A nanobody against the response regulator YycF: questions and answers on single substitutions

The target is the transcriptional regulatory protein YycF from Rhodobacterales, possibly one domain of it: MDRSYILLVEDEDNIALALEILLKRAGYEVHRIKTGAQALPNIRARRPALVLLDVTLPEASGYDICQQLHMDEDFSGIPVLLMTARATPVERRKALALGADAVLTKPFEIEDLLAEVTRLAPLHAPQATLQDQEAVRGN
The binder is a nanobody, numbered sequentially along the chain shown, and its starting sequence is: DVQLQASGGGSVQAGGSLRLSCVASQNISNFIVMGWYRQVPGSQRERVALIFRDLILYAGSVEGRFTISRDNAKNSIYLQMNNLKPEDSAVYYCRATSRGSYWGQGTQVTVSS

Modelled complex:
Amino acid sequence: MDRSYILLVEDEDNIALALEILLKRAGYEVHRIKTGAQALPNIRARRPALVLLDVTLPEASGYDICQQLHMDEDFSGIPVLLMTARATPVERRKALALGADAVLTKPFEIEDLLAEVTRLAPLHAPQATLQDQEAVRGN
Amino acid sequence: DVQLQASGGGSVQAGGSLRLSCVASQNISNFIVMGWYRQVPGSQRERVALIFRDLILYAGSVEGRFTISRDNAKNSIYLQMNNLKPEDSAVYYCRATSRGSYWGQGTQVTVSS
Repeated sequence: MDRSYILLVEDEDNIALALEILLKRAGYEVHRIKTGAQALPNIRARRPALVLLDVTLPEASGYDICQQLHMDEDFSGIPVLLMTARATPVERRKALALGADAVLTKPFEIEDLLAEVTRLAPLHAPQATLQDQEAVRGN
Repeated sequence: DVQLQASGGGSVQAGGSLRLSCVASQNISNFIVMGWYRQVPGSQRERVALIFRDLILYAGSVEGRFTISRDNAKNSIYLQMNNLKPEDSAVYYCRATSRGSYWGQGTQVTVSS
């Protein structure tokens, strides 16, 4: 299992750039795709340690992709972190019921992003403490 | 609908300074990413500076000379440009992203040698 590989599904280029830089500084390898249709083929080609998934995508719902990953035994154990512009308590419950492991509401804090990413895809196993230098590697 | 109004361009000699302002018609805390881009005739717009919460990024050509900042109370972002060079001459645009991206009107910066 490649502990450092994150698949990022985000159609906005400047958001994706910011996330790629933040996650690379934290020690992750990031592959970004722009559409939901590319998600499952890319996961099959190279299994990620985490899928960071925008709910709103041009041709597919992130909820549908999350549900497909959750229901398919071949993708069992891949954590999904959903990003959404709106996460009422109802919407958060829906996301978790569909198999998301966590939800971030945009705009989110960098610390909250990194805390969820390092929790869901720890670079070192087993983790005895919440992330040491890798989670806060800001040079 | 979101409106971004960029201003502060002008003419300056090399080594001089300018400060660009971009005022949004709504609360800028609602945007995920904001930034400054520039364009010379015949080229694509290039990213100059980007701000996402505490993350600030600069193009390598301007790092150390330019500073992006924001003032939530004034719904504004700024670009302080110091030690300007003739190659910094361009039309500068501000951009803000939430569900989609919005662009300000350009403001011309001209640096003479």
The structures and the binding effects described here are all computed, not measured; they are plausible, but they remain predictions.

Does the T97F mutant make the binder–target association less stable? Yes, the association is predicted to become much less stable, so the starting design remains the running best. Position 97 is in CDR3. In the starting model, the binder's T97 sits against the target's E12, N14 and I15 and hydrogen-bonds to N14. With F97 the model no longer settles on a trustworthy placement, so no new contacts can be read. A likely reason is that phenylalanine is much bulkier than threonine and has no hydroxyl, so it cannot replace that hydrogen bond at a spot already in close contact with the target.

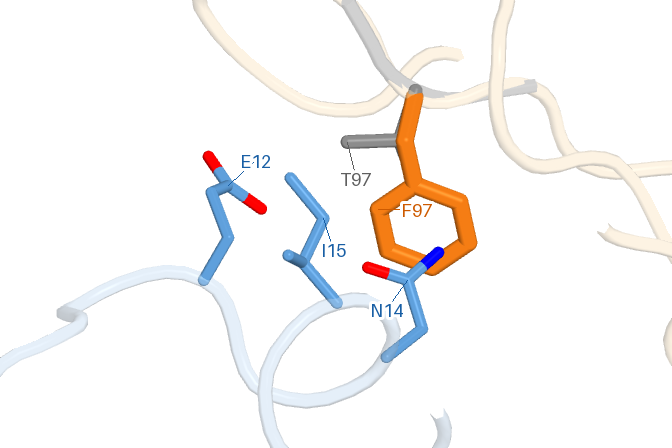
Close-up of T97F, laid onto the earlier design's pose, with the old side chain in gray, the new one in orange and the target's E12, N14 and I15 in blue. Throughout, dashed lines are the polar contacts of just the one model drawn; a bond that most other predictions lack is treated as absent in the text.

Before I put S101M on the order sheet, tell me: does it hurt binding to the target? No, it is predicted to be essentially neutral, and the running best stays as it is. S101, also in CDR3, hydrogen-bonds to the target's E12. M101 cannot do that through its side chain, but it does rest against E12. Elsewhere, the binder's Y37 and R47 gain hydrogen bonds to N14, while T97 loses its own bond to N14, and both T97 and V33 lose contact with I15. One reading is that these gains and losses roughly cancel.

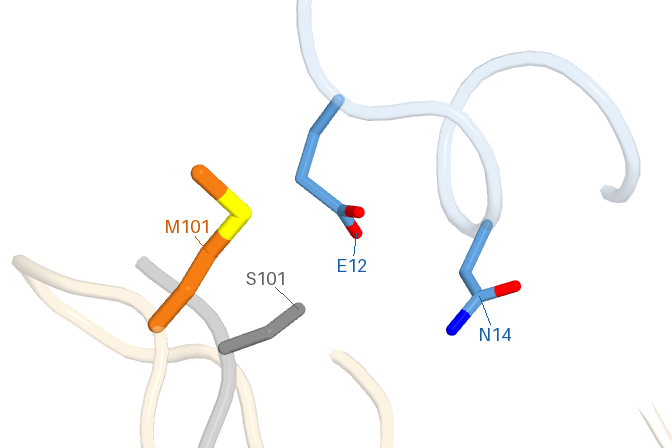
Close-up of S101M, with the target's E12 and N14 drawn.

Label the R53I mutant as gain, loss, or neutral with respect to binding. Loss, and a large one by prediction; the substitution is not kept. R53 is in CDR2 and does several jobs in the starting model. Its side chain hydrogen-bonds to the backbone of the target's P107 and F108, lies against P107 and I110, and forms a salt bridge with E109. For I53 there is no reliable modelled placement. Isoleucine is uncharged and cannot form a salt bridge or a side-chain hydrogen bond, which probably accounts for much of the predicted damage.

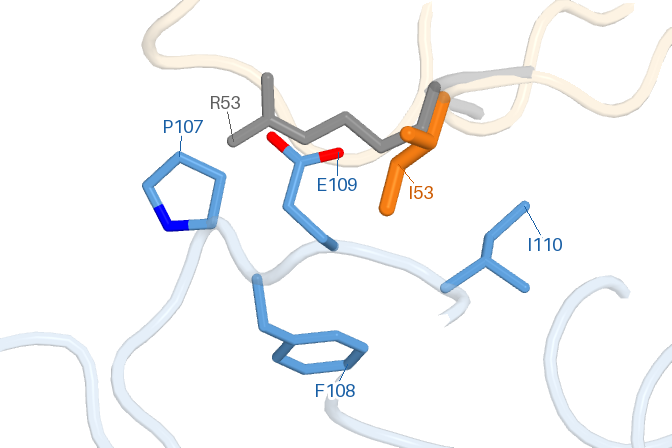
Close-up of R53I, with the target's P107, F108, E109 and I110 drawn.

Does the L55P mutant make the association less stable? No, stability is predicted to be about the same, and the running best is unchanged. L55, in CDR2, places its greasy side chain against the target's A18 and L22. P55 keeps no steady contact with the target at all. Its neighbor I56, however, now leans on A18, and the backbone of I56 hydrogen-bonds to the target's R25. The new contacts next door may make up for the lost ones, which would fit a flat result.

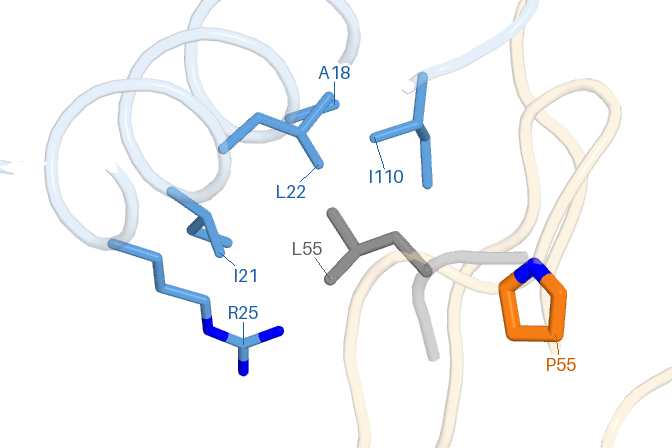
Close-up of L55P, with the target's A18, I21, L22, R25 and I110 drawn.

Before I put I32D on the order sheet, tell me: does it hurt binding? Yes, binding is expected to suffer, and the substitution is dropped. I32 is in CDR1, where it touches the target's I15, K106 and P107. The model gives no dependable placement for D32. An acidic side chain might look attractive beside the positively charged K106, but I15 and P107 are nonpolar. The likely cost is swapping a greasy side chain for a charged one that is poorly suited to them.

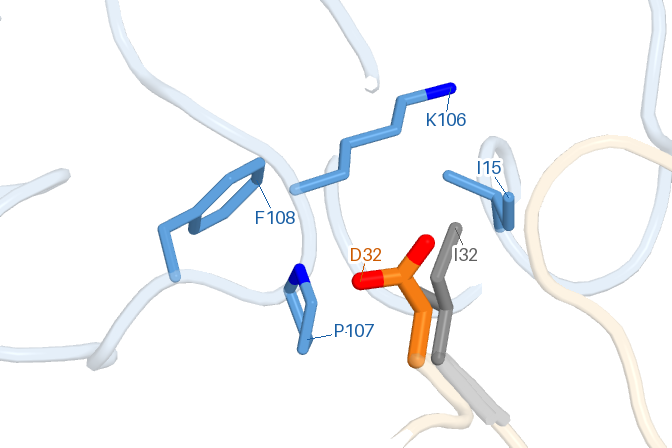
Close-up of I32D, with the target's I15, K106, P107 and F108 drawn.

Label the S101T mutant as gain, loss, or neutral. Gain, by prediction, and T101 is carried forward into a new running best. The local picture does not explain why. S101 hydrogen-bonds to the target's E12, whereas T101 makes only marginal contact with it in this model. Y37 and R47 pick up hydrogen bonds to N14, while T97 loses its bond to N14, and T97 and V33 draw away from I15. All of those shifts also appear with S101M, which is neutral, so they cannot by themselves account for the improvement. What is new here is that the binder's I32 also reaches the target's F108, which may help.

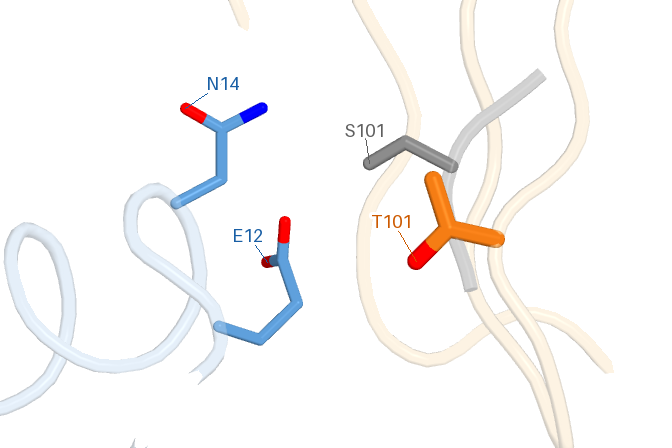
Close-up of S101T, with the target's E12 and N14 drawn.

Does the R53M mutant, now built on the design with T101, make the association less stable? Yes, it is predicted to become much less stable, and R53 stays. In the running best, R53 lies against the target's P107 and I110 and forms a salt bridge with E109. M53 has no reliable modelled placement. Methionine is long and flexible, as arginine is, but it carries no charge. Since both uncharged replacements tried here are predicted to do badly, the positive charge facing E109 looks important, and length alone does not seem to substitute for it.

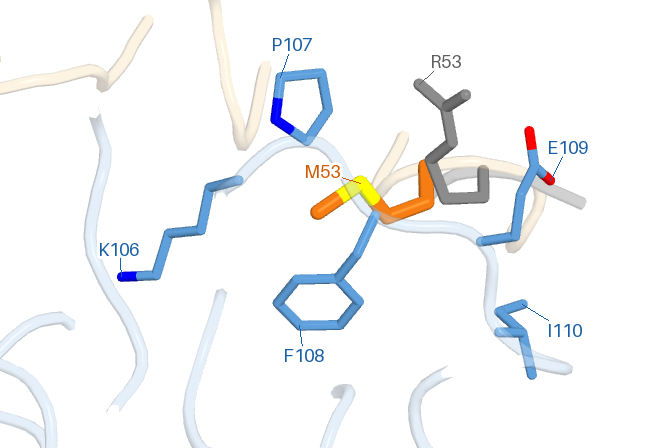
Close-up of R53M, with the target's K106, P107, F108, E109 and I110 drawn.

Before I put I32M on the order sheet, tell me: does it hurt binding? No, it is actually predicted to help, and M32 joins T101 in the running best. M32 touches the same target residues as I32 did: I15, K106, P107 and F108. The one listed change is elsewhere, where the binder's F52 now also reaches I15. Methionine keeps the nonpolar character that aspartate lacked at this position, and its flexible chain may fit this mixed surface a little better, though the contacts alone do not prove it.

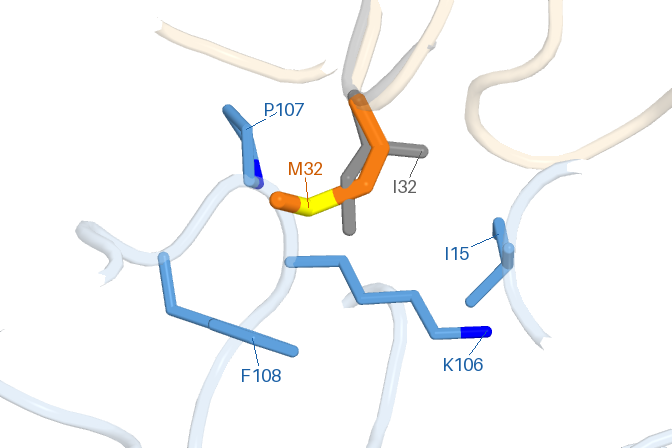
Close-up of I32M, with the target's I15, K106, P107 and F108 drawn.

Label the S29T mutant as gain, loss, or neutral. Neutral, by prediction, so the running best keeps S29. This CDR1 residue is at the margin of the interface, with only a glancing contact to the target's P107, and T29 has the same. Threonine adds one methyl group to serine and keeps the hydroxyl. So small a change, at a place with so little contact, would be expected to matter little.

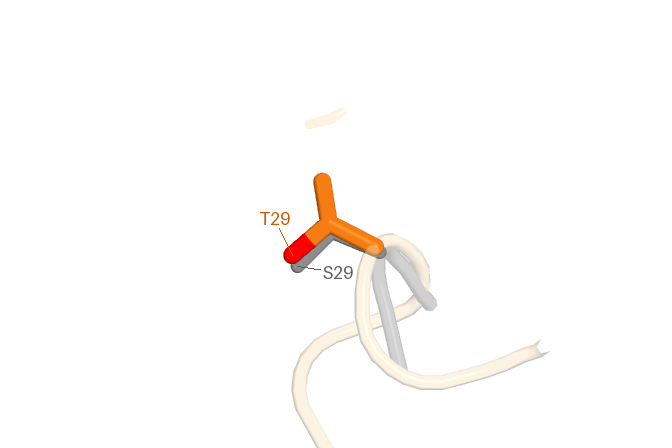
Close-up of S29T, where no target residue is close enough to be drawn.

Does the R53D mutant make the association less stable? Yes, much less stable according to the prediction, and R53 is retained. This time the variant has a readable interface. D53 hydrogen-bonds to the backbone of the target's I110 and still touches that residue, but the salt bridge with E109 is gone. Other parts of the binder even gain contacts: V33 and T97 reach I15, and T101 hydrogen-bonds to E12. Against that, R47 loses its hydrogen bond to N14 and F52 loses I15. The likeliest problem is charge, since aspartate puts a negative group where a positive one had been facing the negative E109.

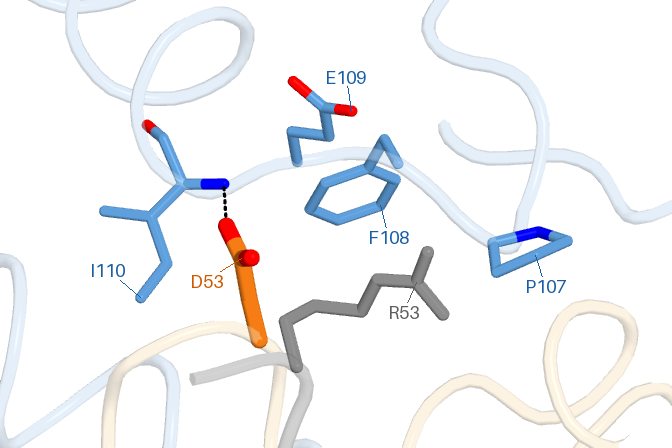
Close-up of R53D, with the target's P107, F108, E109 and I110 drawn.

Before I put R95F on the order sheet, tell me: does it hurt binding? No, it is predicted to help, and by a large margin; F95 is carried forward with T101 and M32. The contacts make this a surprise. R95, in CDR3, forms a salt bridge with the target's E12, and F95 gives that up to lie against N14. Around it, T101 now hydrogen-bonds to E12, V33 reaches I15 and R53 makes broader contact with E109, while F52 lets go of I15. One possible reason is that the aromatic ring offers a broad surface to N14 while T101 takes over contact with E12. That is a tentative account of so large an effect.

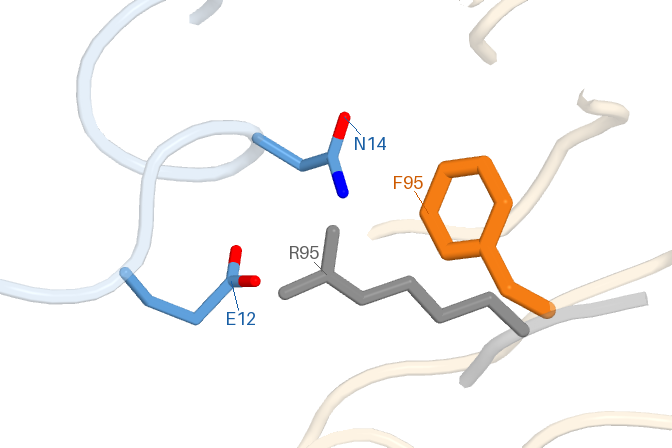
Close-up of R95F, with the target's E12 and N14 drawn.

Label the F52H mutant as gain, loss, or neutral. Loss, and a large one by prediction, so F52 stays. F52 is in CDR2, with its ring against the target's A18, L22, F108 and I110. H52 keeps A18 and I110 but loses L22 and F108. Histidine is also a ring, but it is smaller and more polar than phenylalanine, so it is probably a poorer partner for these nonpolar residues.

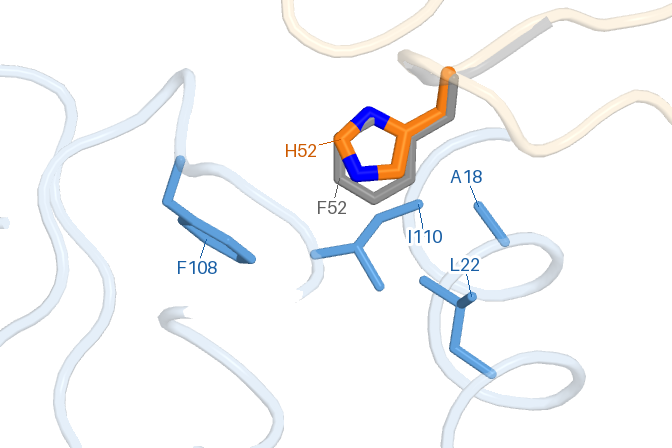
Close-up of F52H, with the target's A18, L22, F108 and I110 drawn.

Does the L57F mutant make the association less stable? No, its predicted stability is about the same, and the running best keeps L57. This CDR2 leucine rests against the target's L17 and I21, and F57 touches the same pair. Nearby, L50 gains contact with L17 and L55 with I21, yet the prediction does not improve. Both side chains are nonpolar, which may be why this greasy patch accepts either.

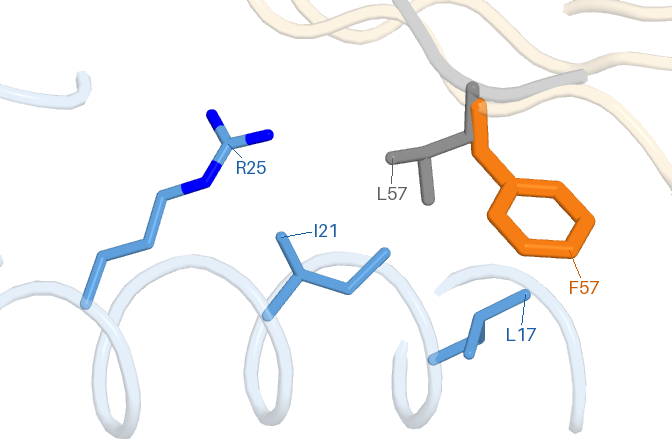
Close-up of L57F, with the target's L17, I21 and R25 drawn.

Before I put S29L on the order sheet, tell me: does it hurt binding? No, it is essentially neutral by prediction, and S29 remains. Leucine is larger and greasier than serine, but L29 still makes only a glancing contact with the target's P107. The extra nonpolar surface apparently finds nothing to rest on.

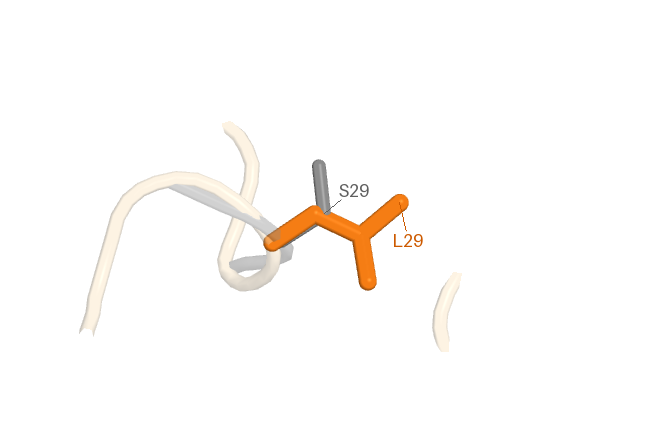
Close-up of S29L, where no target residue is close enough to be drawn.

Label the S29R mutant as gain, loss, or neutral. Neutral once more in the prediction, with no change to the running best. R29 brings length and a positive charge, yet its contact with P107 is as slight as serine's, and it gains no salt bridge. Small, greasy and charged replacements have all come out alike here, which suggests that position 29 lies too far out to matter much.

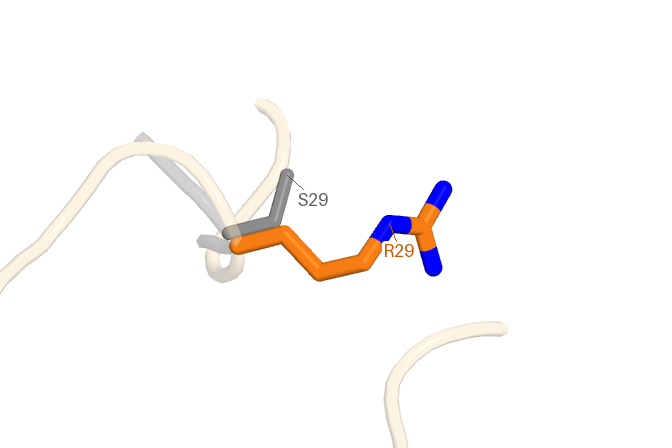
Close-up of S29R, where no target residue is close enough to be drawn.

Does the V33P mutant make the association less stable? Yes, it is predicted to become less stable, and V33 stays. The contacts do not show why: V33, in CDR1, touches the target's N14 and I15, and so does P33. Proline does restrict the backbone, so the cost may lie in the shape of the loop, but that is only a guess.

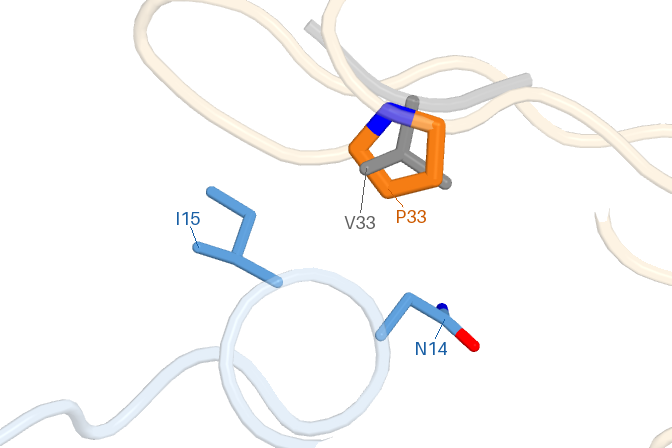
Close-up of V33P, with the target's N14 and I15 drawn.

Which design stands at the end? The running best after R95F, which carries S101T, I32M and R95F together. It is predicted to bind far better than the starting design, with a confidently modelled interface, and its sequence is: DVQLQASGGGSVQAGGSLRLSCVASQNISNFMVMGWYRQVPGSQRERVALIFRDLILYAGSVEGRFTISRDNAKNSIYLQMNNLKPEDSAVYYCFATSRGTYWGQGTQVTVSS

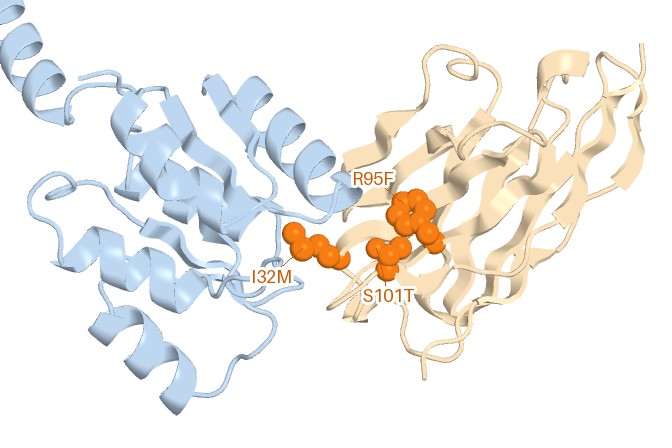
The whole final complex, with the target in pale blue, the binder in pale orange and the side chains that differ from the start shown as orange spheres.

So what does this target want from a binder? The predictions favor a positive charge at position 53, facing the target's E109. Isoleucine, methionine and aspartate are all predicted to be much worse there, so arginine is best left alone. They also favor a large, nonpolar aromatic at 52, set against A18, L22, F108 and I110; histidine is a poor stand-in. Position 32 suits a nonpolar side chain, with methionine ahead of isoleucine and aspartate to be avoided.

In CDR3, phenylalanine at 95 gives the largest predicted gain, even though it gives up a salt bridge with E12. The same residue at 97 is predicted to be very harmful, so aromatic bulk has to go in the right place, and the threonine at 97 is worth keeping. At 101, threonine is favored over serine, while methionine merely matches serine; the reason is unsettled.

Some positions are more forgiving. Position 57 accepts leucine or phenylalanine, and 55 tolerated proline when tested in the starting design, perhaps because I56 made up for the loss. Position 29 seems indifferent to what it carries, so effort is better spent elsewhere. Proline at 33 is best avoided, even though its contacts look unchanged, a reminder that a list of contacts does not tell the whole story.